Student: The target is an acyl-CoA thioester hydrolase of the YbgC/YbaW family, from Prevotellaceae: MQPIFPLPMVVRDYECDIQGIVNNAVYQNYNEHCRSSFISSLGIEFAELHDRGMDVVVAQLNMRFKVPLRPGDKFEVRLALEKQGLRYVFHQDIVRLVDEKRAEKDPSYQKEVLSLRAQTDIVAIINGRLSDCPELNEKFGL

The starting minibinder is: SRRERLEREERRAREESLRRYREYRRAARAASDGGDPEAEKRAQKAYQKAWERYSKAARELFDEKLQ

Tutor: All structures and binding outcomes here come from computation, not measurement.

Student: What does A58M do in the binder's second helix, where alanine rests against target P8?

Tutor: It is predicted to weaken binding greatly. Methionine reaches target P6 and L7 as well as P8, but may be too bulky for the helix to sit comfortably.

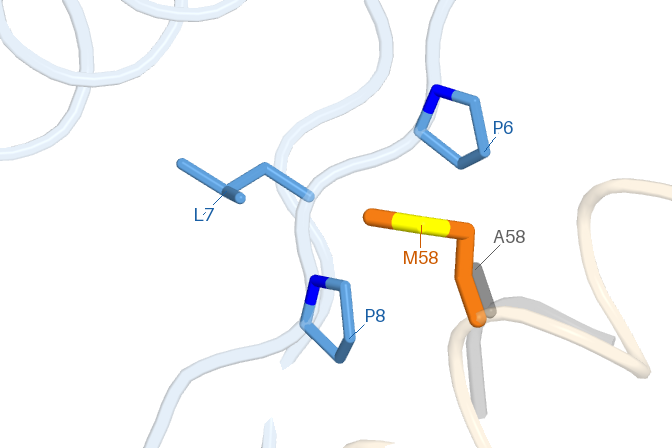
A58M beside target P6, L7 and P8, with the old side chain gray, the new one orange and target residues blue. Each close-up shows one of several predicted models, with close polar atoms joined by dashes; the discussion ignores those that don't recur across predictions.

Student: In the first helix, binder L18 lies against target L42. What about L18I?

Tutor: This mutant is predicted to weaken binding. Isoleucine still meets L42, so the contacts explain little; branching nearer the backbone may fit less well.

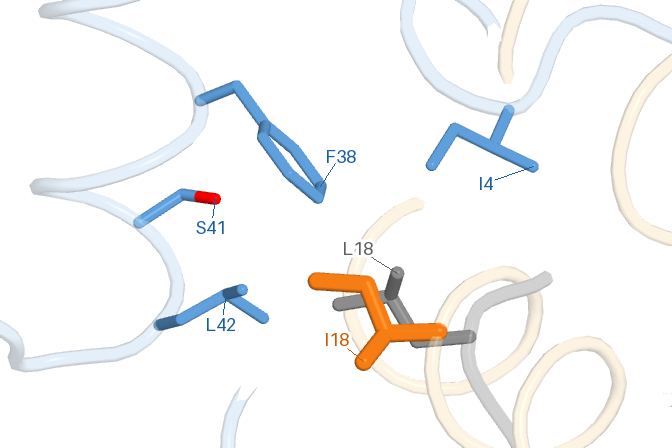
L18I with target I4, F38, S41 and L42.

Student: And Y54W with R59H? Binder Y54 covers target F5 and P6, while R59 forms salt bridges with target E76 and E112, touches L97 and lies near the like-charged R78.

Tutor: The pair is predicted to weaken binding sharply, and no reliable bound arrangement emerges. Tryptophan may crowd the surface, and mostly uncharged histidine is a poor salt-bridge partner, but their effects cannot be separated.

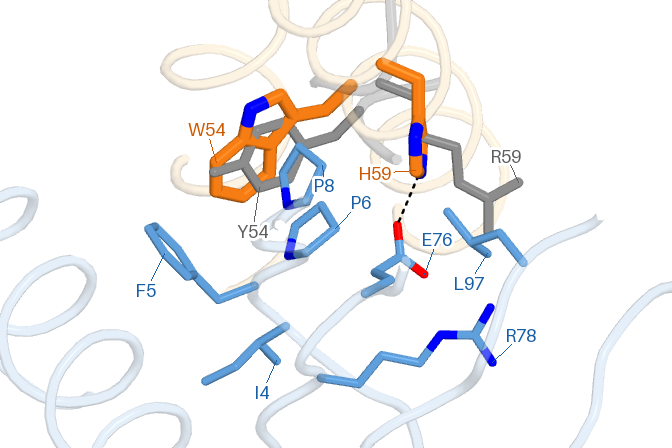
Y54W and R59H with target F5, P6, E76, R78 and nearby residues.

Student: What about R14A with L66F? Binder R14 grazes target S41, and L66 brushes target V10 and K74.

Tutor: Together they are predicted to weaken binding greatly. Neither new residue keeps a stable contact, and binder S55 loses target P6. Such small changes hardly explain so large a drop.

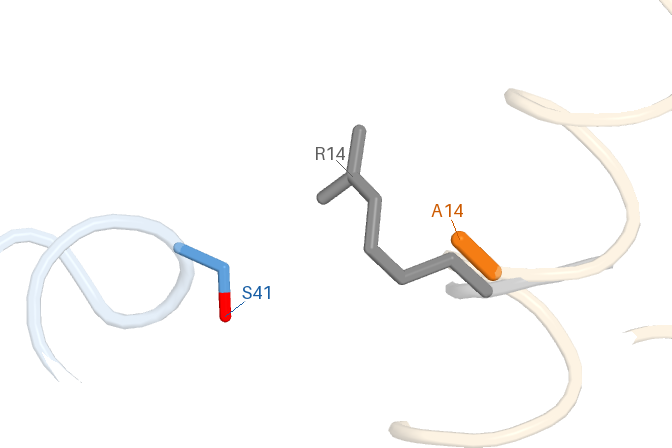
R14A near target S41.

Student: Binder Y47, in the second helix, touches target Q2 and I4 and hydrogen-bonds to the backbone of P3 and I4. How does Y47H fare?

Tutor: It is predicted to strengthen binding and becomes the parent sequence. Histidine keeps Q2 and I4 without those hydrogen bonds. Binder Q48 gains target Q2, while R59 loses its bridge to target E112. Perhaps a smaller ring suits this end of the target chain.

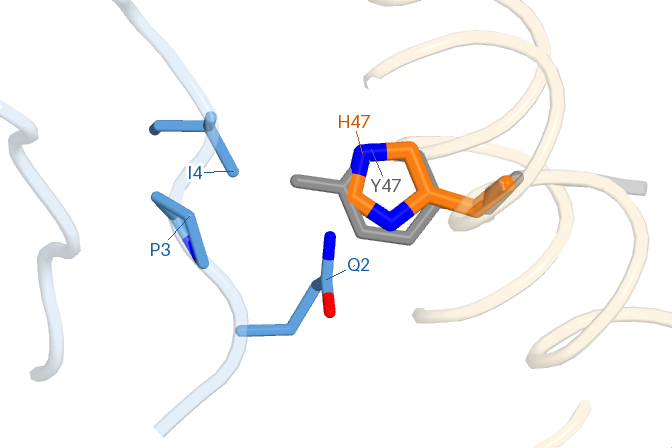
Y47H with target Q2, P3 and I4.

Student: Binder R25, in the first helix, only skims target G141. What does R25M do?

Tutor: The substitution is predicted to weaken binding, although methionine settles against G141. A polar side chain may be preferable beside the target's C-terminal tail.

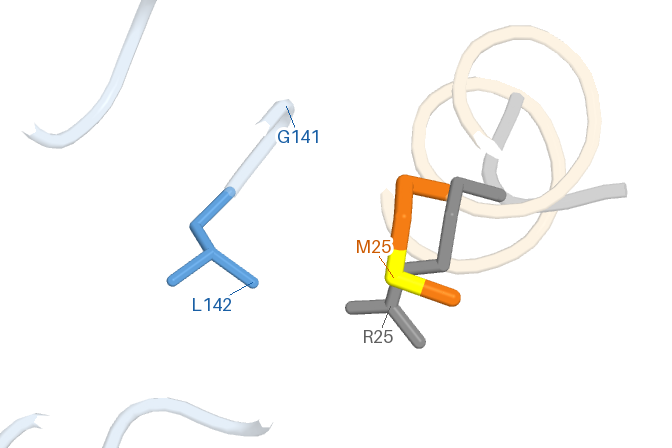
R25M with target G141 and L142.

Student: What about Y54F with L66Q, changing the ring on target F5 and P6 and the leucine near target V10 and K74?

Tutor: Predicted binding is about the same, so the parent sequence stays. Phenylalanine keeps F5 and P6, glutamine grazes V10, and binder R59 regains target E112. The tyrosine hydroxyl seems dispensable.

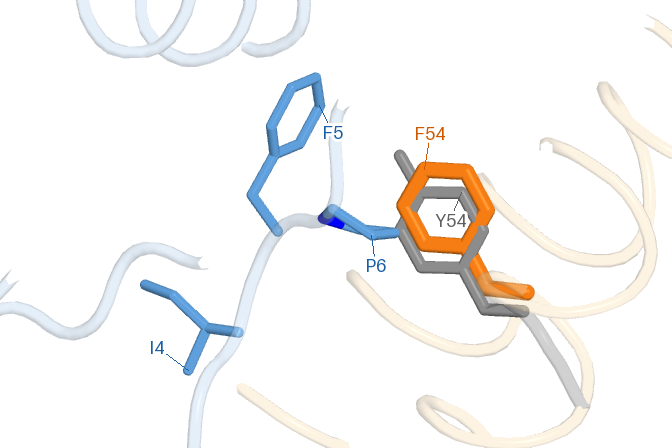
Y54F with target I4, F5 and P6.

Student: Binder W51 touches target P3, I4 and R78 and hydrogen-bonds to the P3 backbone. Binder S55 touches target P6 and hydrogen-bonds to E76. What happens with W51Y and S55V?

Tutor: This mutant is predicted to strengthen binding and is the new parent sequence. Tyrosine lies along target P3, I4, F5 and P6, and valine meets P6. Binder R59 recovers target E112 but leaves L97. Better nonpolar packing may outweigh the lost hydrogen bonds, though neither substitution can be credited alone.

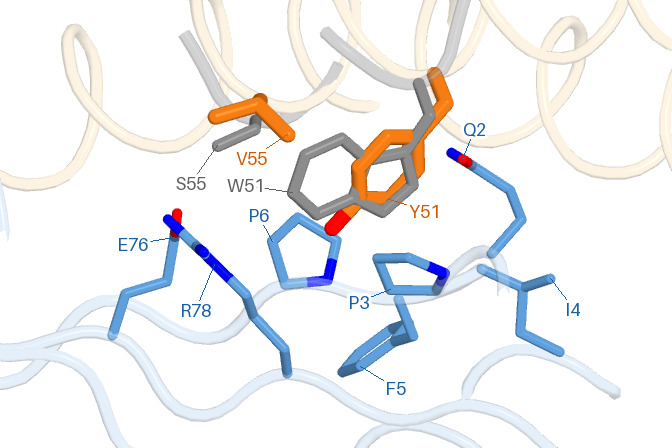
W51Y and S55V with target P3, I4, F5, P6, E76 and nearby residues.

Student: What does L18F do to the leucine resting on target L42?

Tutor: It is predicted to strengthen binding, so it joins the parent sequence. Phenylalanine keeps L42 and adds target F38, probably covering this hydrophobic patch of helix more fully than leucine or isoleucine.

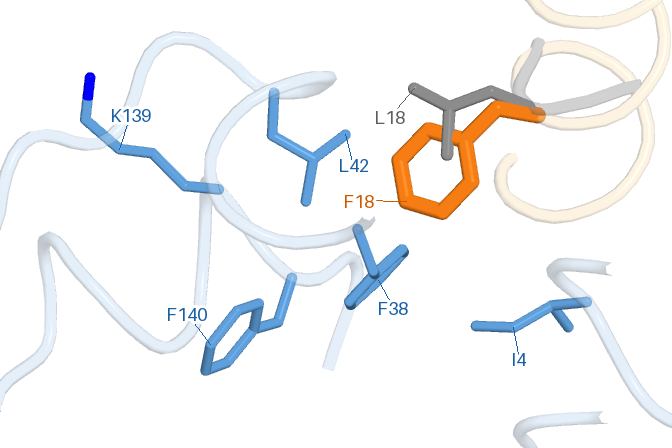
L18F with target F38, L42 and nearby residues.

Student: And K49E, where the binder's second-helix lysine has no lasting target contact?

Tutor: Predicted binding hardly changes, and the parent sequence keeps lysine. Glutamate also stays clear of the target, which likely explains why reversing the charge is tolerated.

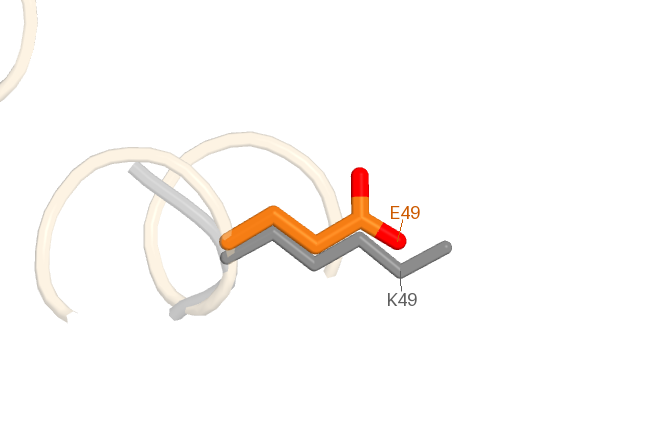
K49E, with no target residue close enough to draw.

Student: Binder Y51 now spans target P3 through P6. What about Y51K?

Tutor: Lysine is predicted to weaken binding severely. It hydrogen-bonds to the P3 backbone but gives up the ring's packing. A flexible, charged chain seems a poor cover for this nonpolar stretch.

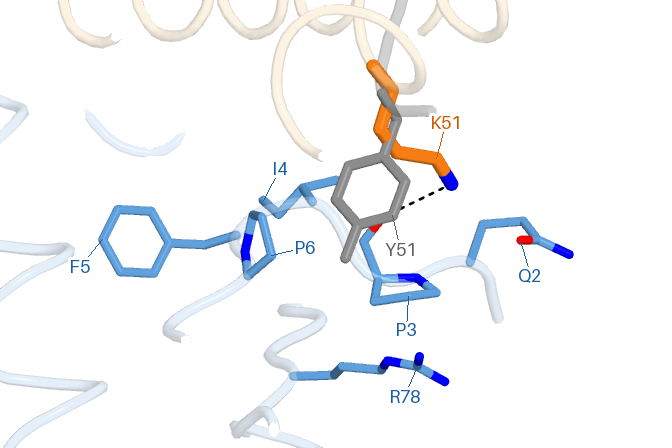
Y51K with target P3, I4, F5, P6 and nearby residues.

Student: How about R25Q, with the arginine now brushing target G141 and L142?

Tutor: Binding is predicted to stay much the same, and arginine remains. Glutamine makes the same light contacts, and binder R22 gains a salt bridge to target E138. Given the methionine result, polarity may matter more here than charge.

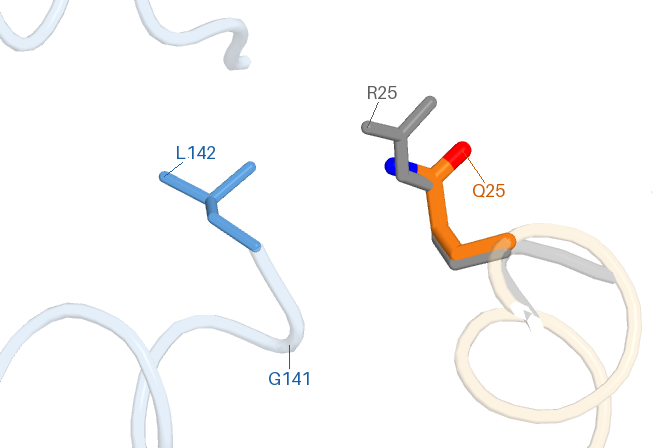
R25Q with target G141 and L142.

Student: What does A58Y do to the alanine against target P8?

Tutor: It is predicted to weaken binding greatly. Like methionine, tyrosine reaches target P6, L7 and P8, again suggesting crowding despite the added contact.

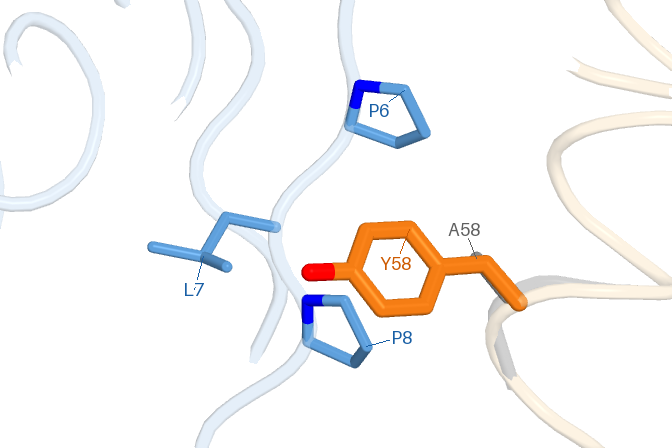
A58Y with target P6, L7 and P8.

Student: And L66D, near the binder's end, where leucine grazes target V10 and K74?

Tutor: Predicted binding is essentially unchanged, so leucine stays. Aspartate remains only loosely near both and forms no salt bridge with K74. This position probably contributes little.

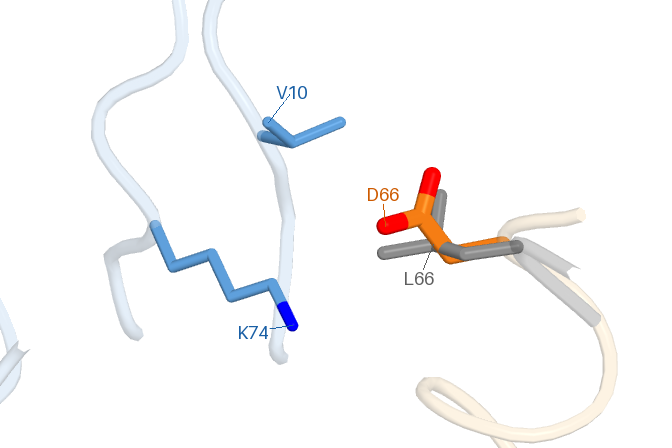
L66D with target V10 and K74.

Student: Binder F62, in the second helix, covers target P8, M9 and V10. What about F62I?

Tutor: This substitution is predicted to weaken binding. Isoleucine retains only P8, although binder L66 moves onto target V10. Spanning this strand seems to take the ring's reach.

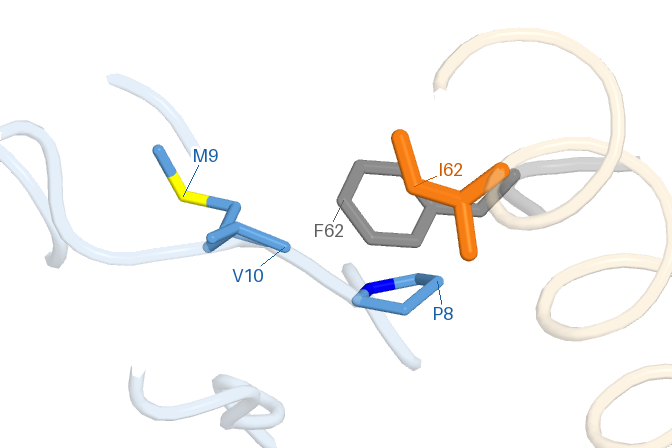
F62I with target P8, M9 and V10.

Student: What happens with A58D, again at the alanine facing target P8?

Tutor: Aspartate is predicted to weaken binding, though less than methionine or tyrosine. It touches target P6 and P8 and lies near the negative E76, while binder R59 loses target E112. Extra size and charge repulsion may both contribute.

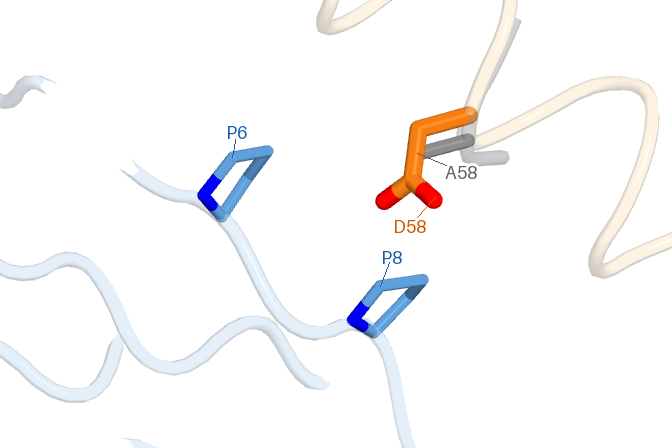
A58D with target P6 and P8.

Student: Which design is best overall, and what does this target want?

Tutor: The best carries L18F, Y47H, W51Y and S55V. It is predicted to bind far more strongly than the start, with a confidently modelled interface: SRRERLEREERRAREESFRRYREYRRAARAASDGGDPEAEKRAQKAHQKAYERYVKAARELFDEKLQ

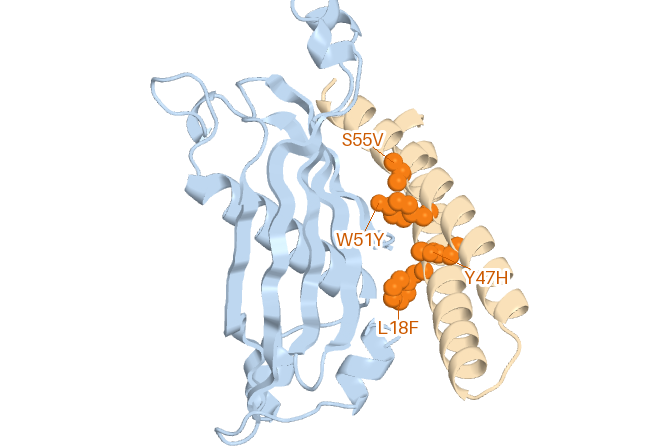
The final complex, with the target pale blue, the binder pale orange and side chains that differ from the start as orange spheres.

The predictions favor nonpolar packing along target P3 to V10, with binder rings at 51, 54 and 62 and a small alanine at 58. Valine at 55 is favored together with tyrosine at 51. Phenylalanine at 18 covers target F38 and L42. Histidine is preferred to tyrosine at 47, although it is not among the final design's steady contacts.

Binder R59 pairs with target E76 and E112, and D63 with target K74. Binder Y21 rests on target I4, and R22 hydrogen-bonds to the backbone of target K139. None of these is varied alone, so their importance is uncertain. Position 49 tolerates glutamate, 66 tolerates polar residues, and 25 appears to prefer them.

The predictions argue against bulk or negative charge at 58, lysine at 51, isoleucine at 18 or 62, and methionine at 25. They also disfavor the pairs Y54W with R59H and R14A with L66F.